Client: The target is an SprT family zinc-dependent metalloprotease from Actinomycetes: MNLSDAHALATHLVRHHGLTGWSVGWDNARRRAGLCRHQNRMISLSRHLVALYDAEQVREVVLHEIAHALVGPAHQHDAVWRATARRIGCTGRREIPPDAPRPPAPWVGRCPRGHEFERFRRPPGPASCSACSARFDQRFLIEWHRRGVGGTT

The starting binder is a nanobody, numbered sequentially rather than by an antibody scheme: QVQLVETGGGLVQTGGSLRLSCKASGRTSIIAAMGWFRQAPGKERDFVAKIDWYVGETTYADSVKGRFTISRDNASNMVYLLMNNLKPEDTAVYYCAAIRLGRPGGTRAEDYDYWGQGTQVTVSS

Structure prediction before any mutation:
């Protein structure tokens, strides 16, 4: 979804549910689509995941975080939270469905035998392919590259 | 770049029923709400009904409460107006309209960003 439209949708839903003094913001999370920041009265959305979502998926994420805002920080995904989420039209799930779009991991690795790996964080040091050897083995070192950075110029 | 097209207008007798349909197309994700207005000859456009696109909350003019029902089909981008117990004073051109996200929702014609061409409803005595 276009991020400006997603922000407008989220702001509309926040206002509709009477969250006076709450705002909508952006973050860089790649595994979590939304977050309720009770201290700041802010619903924070992943710019990466929301860019991949359709409007219904964005609505679901926003209503999930609105339910947290409505019930307060003492409730996670308990019966109070679930009752509120259902009342406002959220599915009541804790997480995004497994078939939802995901951003590609920023780090890609390939072993000498062609096995492929992905990591969301910069690899801290040498790793060997577990498919080639159960133990660390320098013959099967994984060669890591940042997606789209190590390409041609 | 939302287009709205009304269908289902026509001639009906007093006490009869009619269902209006409105198809939204284009960039429909930016719609906050859809509604119906009507305009009798020589009069301003009057609010009839509104439905929130993402929440489903409905609002009706007092003159149509209990007789008219607005609904939305999420799969087809359709909004419907079911009109029961029609009266001669319901005779008007009916317009489908939409409010964009980021606008305050309302019942005034100036709150609506997109408009259809209108469909005639005539209720005979």
């Amino acid at each position: 979804m276009n991020l400006s439209d997603a922000h407008a949708l989220a702001t509309h839903l926040v206002r509709h549910h009477g969250l006076t003094g709450w705002s909508v913001g952006w973050d860089n999370a790649r595994r979590r689509a939304g977050l309720c920041r009770h201290q700041n009265r802010m619903i924070s959305l992943s710019r990466h995941l929301v860019a991949l979502y359709d409007a219904e998926q964005v609505r679901e994420v926003v209503l999930h975080e609105i339910a947290h805002a409505l019930v307060g920080p003492a409730h996670q995904h308990d019966a109070v939270w679930r009752a509120t989420a259902r009342r406002i039209g959220c599915t009541g799930r804790r997480e995004i469905p497994p078939d939802a779009p995901r951003p590609p991991a920023p780090w890609v690795g390939r072993c000498p035998r062609g096995h492929e790996f992905e990591r969301f964080r910069r690899p801290p040091g040498p790793a060997s392919c577990s498919a080639c050897s159960a133990r660390f083995d320098q013959r099967f070192l994984i060669e890591w590259h940042r997606r789209g950075v190590g390409g041609t110029t | 770049q939302v287009q709205l097209v009304e269908t289902g207008g026509g001639l009906v007798q007093t006490g009869g029923s009619l269902r209006l349909s409105c198809k939204a197309s284009g960039r429909t994700s930016i719609i906050a709400a859809m509604g119906w207005f009507r305009q009798a000859p020589g009069k301003e456009r009057d609010f009839v009904a509104k439905i929130d696109w993402y929440v489903g909350e409905t609002t009706y003019a007092d003159s149509v409460k209990g007789r008219f029902t607005i609904s939305r089909d999420n799969a087809s981008n359709m909004v419907y107006l079911l009109m029961n117990n029609l009266k001669p004073e319901d005779t008007a051109v009916y317009y489908c309209a939409a409010i964009r996200l980021g606008r305050p929702g309302g019942t005034r014609a100036e709150d609506y960003d997109y408009w259809g061409q209108g469909t005639q409803v005539t209720v005979s005595s």

Where do they meet?

Consultant: At a mostly helical patch of the target. The binder's CDR1 forms a salt bridge from R27 to target D5, where I30 also rests. In CDR2, D52 hydrogen-bonds to target H12, while V55 and E57 lie against target H16. Y54 contacts target L9, A55 and R59, with a backbone hydrogen bond to R59. In CDR3, L101 covers target A8, L9 and H12. All structures and binding outcomes here are computed, not measured.

Client: Each step modifies the reference, the best design so far. Does the binder attach better after Y54R/G102P?

Consultant: No, it is predicted to attach far less well, with no reliable placement. Arginine may suit neither greasy target L9 nor positive R59, and proline could constrain CDR3 beside target A8.

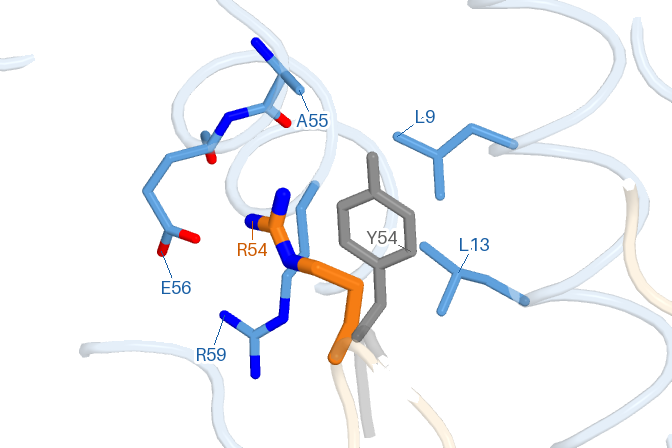
Y54R overlaid on the earlier pose near target L9, A55 and R59, with the old side chain gray, the new orange and target residues blue. Here and below, any dashes link polar atoms that lie close in one sampled model; the discussion ignores those that don't recur across predictions.

Client: Is Y54D/E57G stronger or weaker than the reference?

Consultant: Much weaker in the prediction, and its position is uncertain. Aspartate replaces the ring against target L9 with a charge, while glycine removes a side chain from target H16. Either could cost packing.

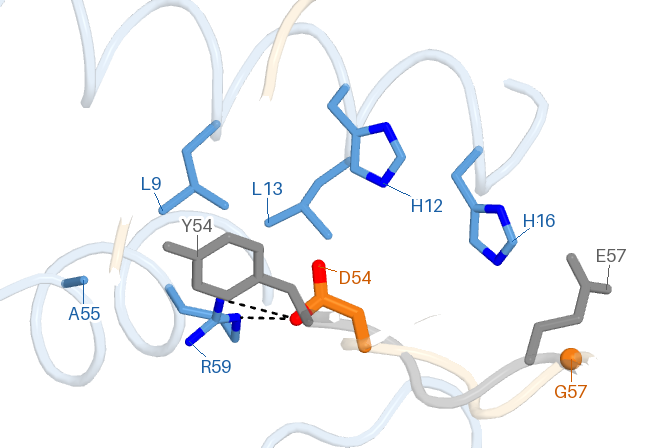
Y54D/E57G with target L9, H16 and R59.

Client: Does R27L/I30E bind more or less avidly?

Consultant: Far less avidly, as modelled, with no trustworthy pose. Leucine cannot keep the salt bridge to target D5, and glutamate probably puts like charges together.

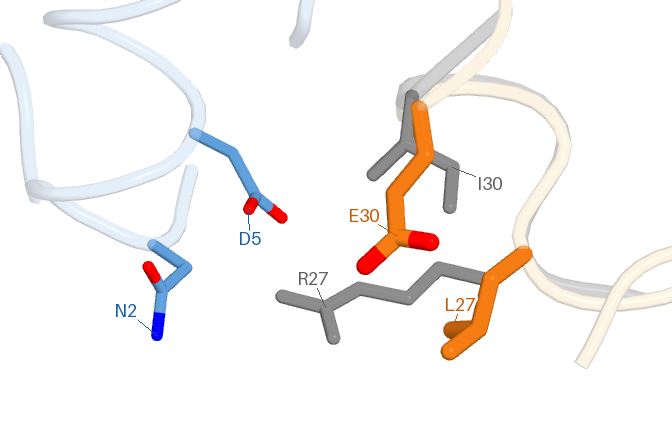
R27L/I30E overlaid on the earlier pose beside target N2 and D5.

Client: Is binding impaired by A32L/V55I?

Consultant: No, predicted binding is enhanced, so this becomes the reference. A32 only grazes target H12, whereas leucine packs against it, and L101 gives up that contact. I55 reaches target H12 and L13 as well as H16. The extra nonpolar coverage plausibly helps, though the swaps share the credit.

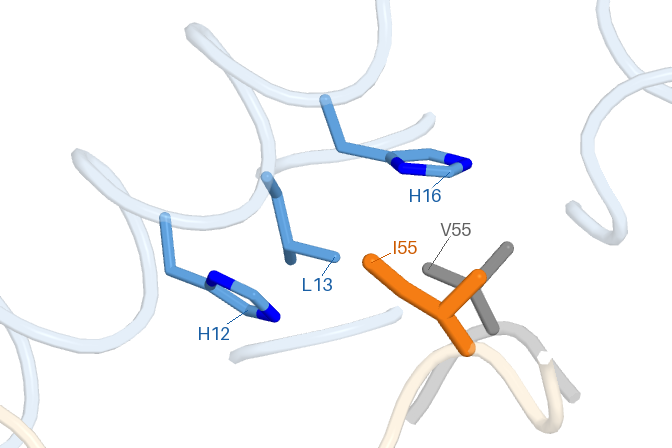
V55I beside target H12, L13 and H16.

Client: What does S29G/I55V/G105D do to affinity?

Consultant: It raises predicted affinity, and all three swaps carry forward. V55 retreats to target H16 alone, so isoleucine's extra reach seems dispensable. G29, like serine, skims target M1 and A55, and position 105 in CDR3 has no lasting contact either way. Elsewhere, Y54 loses its backbone hydrogen bond, while binder R100 gains a salt bridge to target D5, which may explain the improvement.

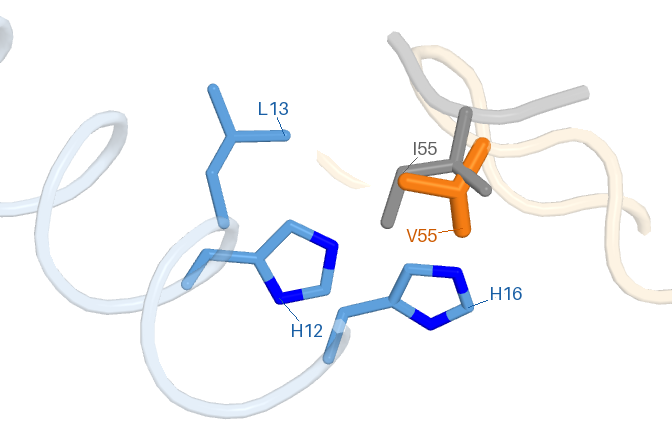
I55V with target H12, L13 and H16.

Client: Does G29Y/L101F attach better?

Consultant: No, far less well by prediction, and no dependable pose emerges. Rings replace a glycine near target M1 and a leucine fitted against target A8 and L9, so crowding is possible at either spot.

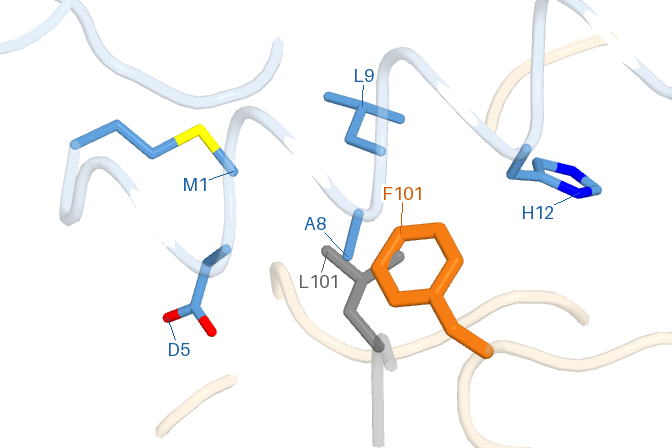
L101F near target A8, L9 and H12.

Client: Is L32Q/V55S/L101M stronger or weaker?

Consultant: It is expected to be much weaker, without a credible placement. Polar side chains replace the nonpolar ones on target H12 and H16, and flexible methionine replaces leucine on target A8 and L9. Three packing contacts may suffer together.

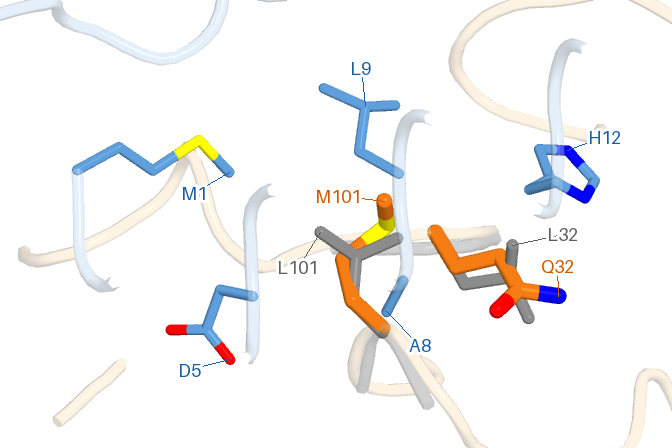
L101M and L32Q overlaid on the earlier pose near target A8, L9 and H12.

Client: Does Y54W/L101F bind more or less avidly?

Consultant: Far less avidly, the prediction says. W54 keeps target L9, trades packing on R59 for A55 and restores the backbone hydrogen bond. F101 adds target H12, and binder R27 gains a hydrogen bond to target N2. However, R100 loses its salt bridge to target D5, which may outweigh those additions.

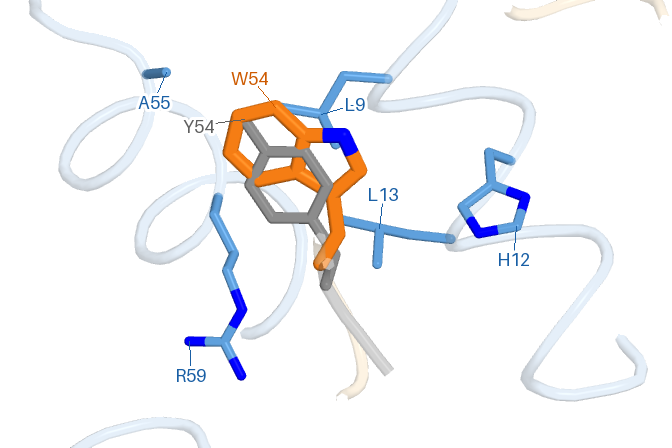
Y54W among target L9, A55 and R59.

Client: Does I30L/Y54L impair binding?

Consultant: Yes, modelled binding is badly impaired. L30, like isoleucine here, only brushes target D5. L54 keeps target L9, shifts its packing from R59 to H12 and makes the backbone hydrogen bond. Meanwhile, R27 loses its salt bridge to target D5. That loss or the missing ring could be responsible.

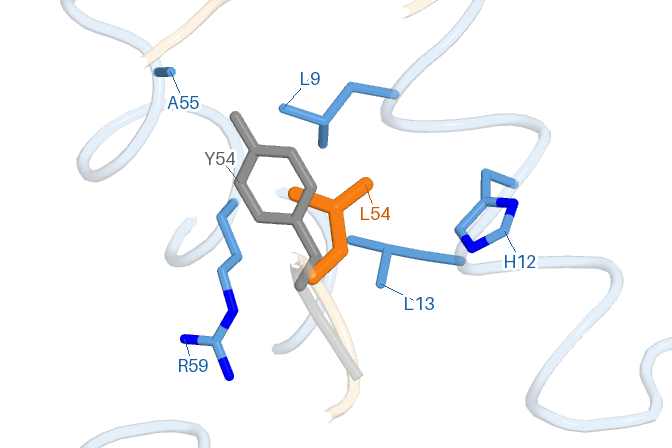
Y54L with target L9, H12 and R59.

Client: What does Y54S/V55L do to affinity?

Consultant: It sharply lowers predicted affinity and leaves the pose unresolved. Serine is probably too small to cover target L9 and R59 as tyrosine does, and leucine changes the shape facing target H16.

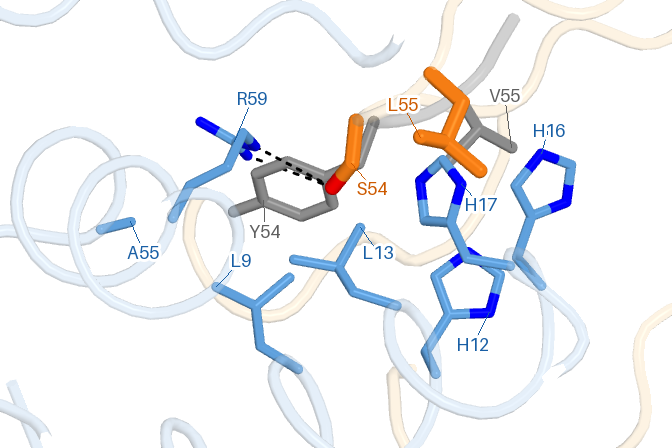
Y54S/V55L near target L9, H16 and R59.

Client: Does the binder attach better after G29S/A109P?

Consultant: No, it is predicted to attach less well. Position 29 still just skims target M1 and A55, and position 109 in CDR3 has no steady contact before or after. The contacts don't explain the drop.

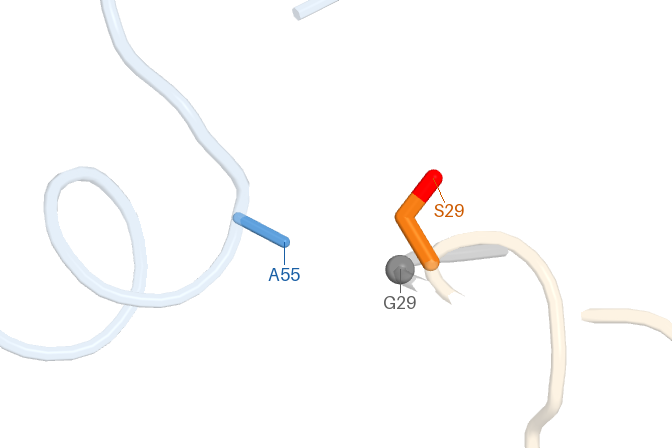
G29S beside target A55.

Client: Is Y54V/V55I stronger or weaker?

Consultant: Much weaker, as computed. V54 keeps target L9 and exchanges R59 for H12 and L13, while I55 adds target H12 to H16. Isoleucine at 55 appears in an earlier improvement, so losing tyrosine is the likelier cause. Touching more residues need not mean fitting better.

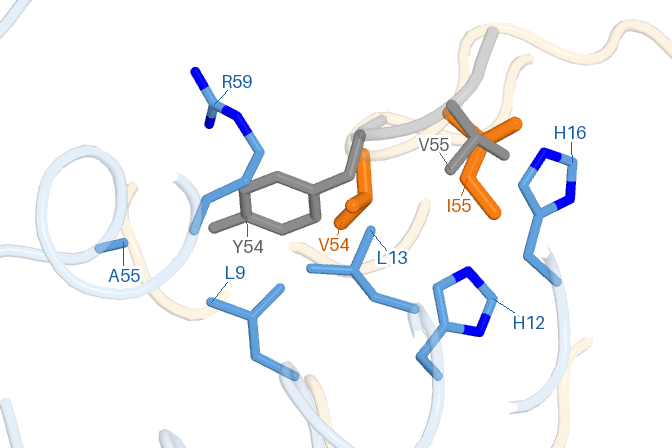
Y54V/V55I with target L9, H12, L13 and H16.

Client: Does I30M/G102I bind more or less avidly?

Consultant: Far less avidly in the model, with no convincing pose. The original residues only graze target D5 and A8, respectively. Isoleucine at 102 may crowd the helix or disturb a turn that needs glycine, but methionine could contribute too.

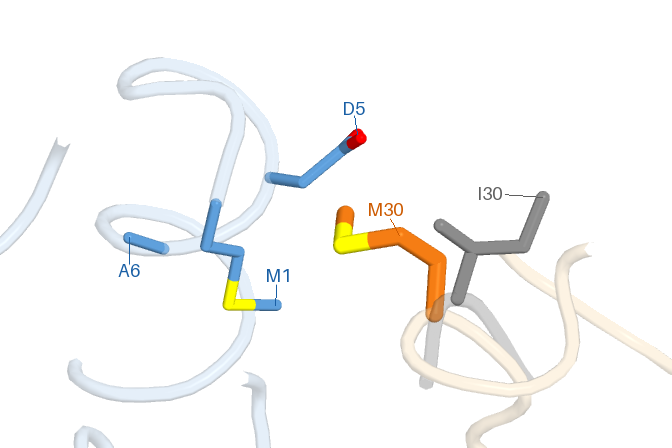
I30M overlaid on the earlier pose near target M1, D5 and A6.

Client: Is binding impaired by A33V/M34I?

Consultant: No, it is predicted to be enhanced, making this the reference. Neither CDR1 position holds a steady target contact before or after. These branched side chains might brace the loop from within, but direct contacts at these positions offer no explanation.

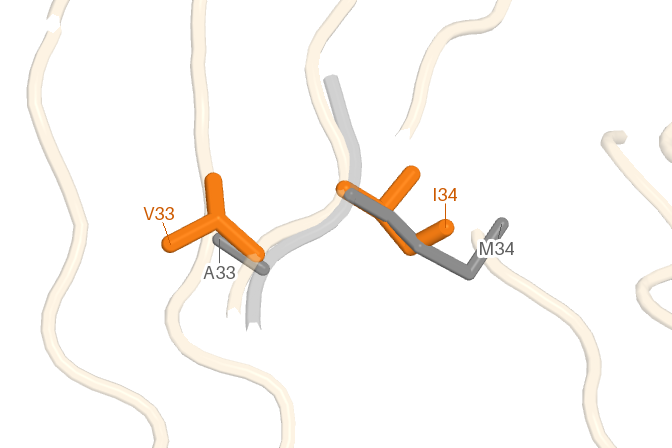
A33V/M34I, with no target residue close enough to draw.

Client: What does R100Y/L101M do to affinity?

Consultant: It greatly lowers expected affinity, and the placement becomes unreliable. Tyrosine cannot form R100's salt bridge to target D5, and methionine may fit target A8 and L9 less snugly than leucine.

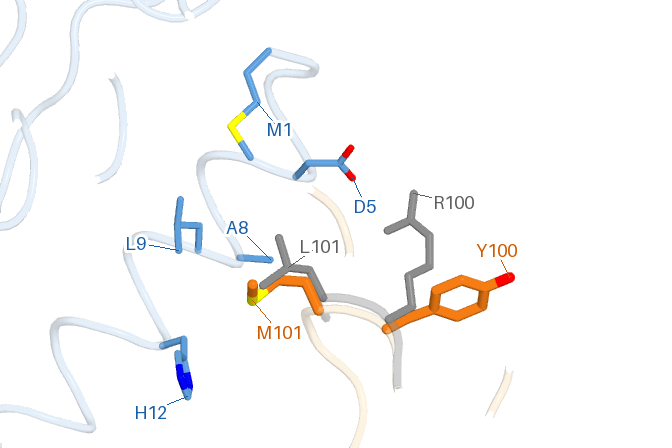
L101M and R100Y near target D5, A8 and L9.

Client: Does I30W/Y54H attach better?

Consultant: No, far less well, according to the prediction. W30 keeps isoleucine's packing on target D5, adds a hydrogen bond to it and reaches target M1. H54 keeps target L9 and gains the backbone hydrogen bond to R59. These contacts don't account for the decline.

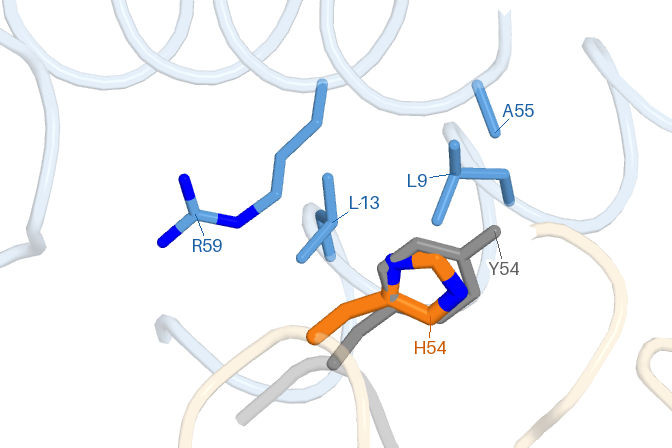
Y54H with target L9, A55 and R59.

Client: Which design is best overall?

Consultant: The one carrying S29G/A32L/A33V/M34I/G105D. It is predicted to bind far better than the start, with a confidently modelled interface. Its sequence is: QVQLVETGGGLVQTGGSLRLSCKASGRTGIILVIGWFRQAPGKERDFVAKIDWYVGETTYADSVKGRFTISRDNASNMVYLLMNNLKPEDTAVYYCAAIRLGRPDGTRAEDYDYWGQGTQVTVSS

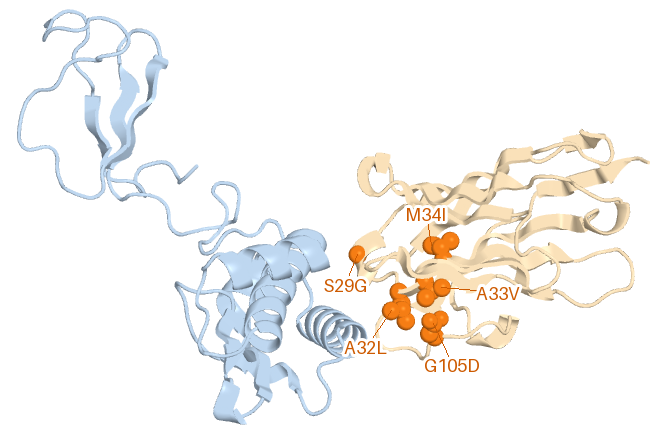
The final complex, with the target pale blue, the binder pale orange and side chains that differ from the start as orange spheres.

Client: What does this target want from a binder?

Consultant: The predictions favor positive charge around target D5, supplied by binder R27 and R100, with I30 packed alongside. Along the helix they favor moderately sized nonpolar side chains: L101 on target A8 and L9, L32 on target H12 and V55 on target H16. Binder D52 supplies a hydrogen bond to target H12, and Y54 lays its ring against target L9.

They disfavor losing either salt bridge, putting an acid beside target D5, and replacing binder Y54, L101 or G102. Regaining the backbone hydrogen bond to target R59 rescues none of the variants that do so. Every step combines swaps, so these preferences are inferences rather than isolated effects.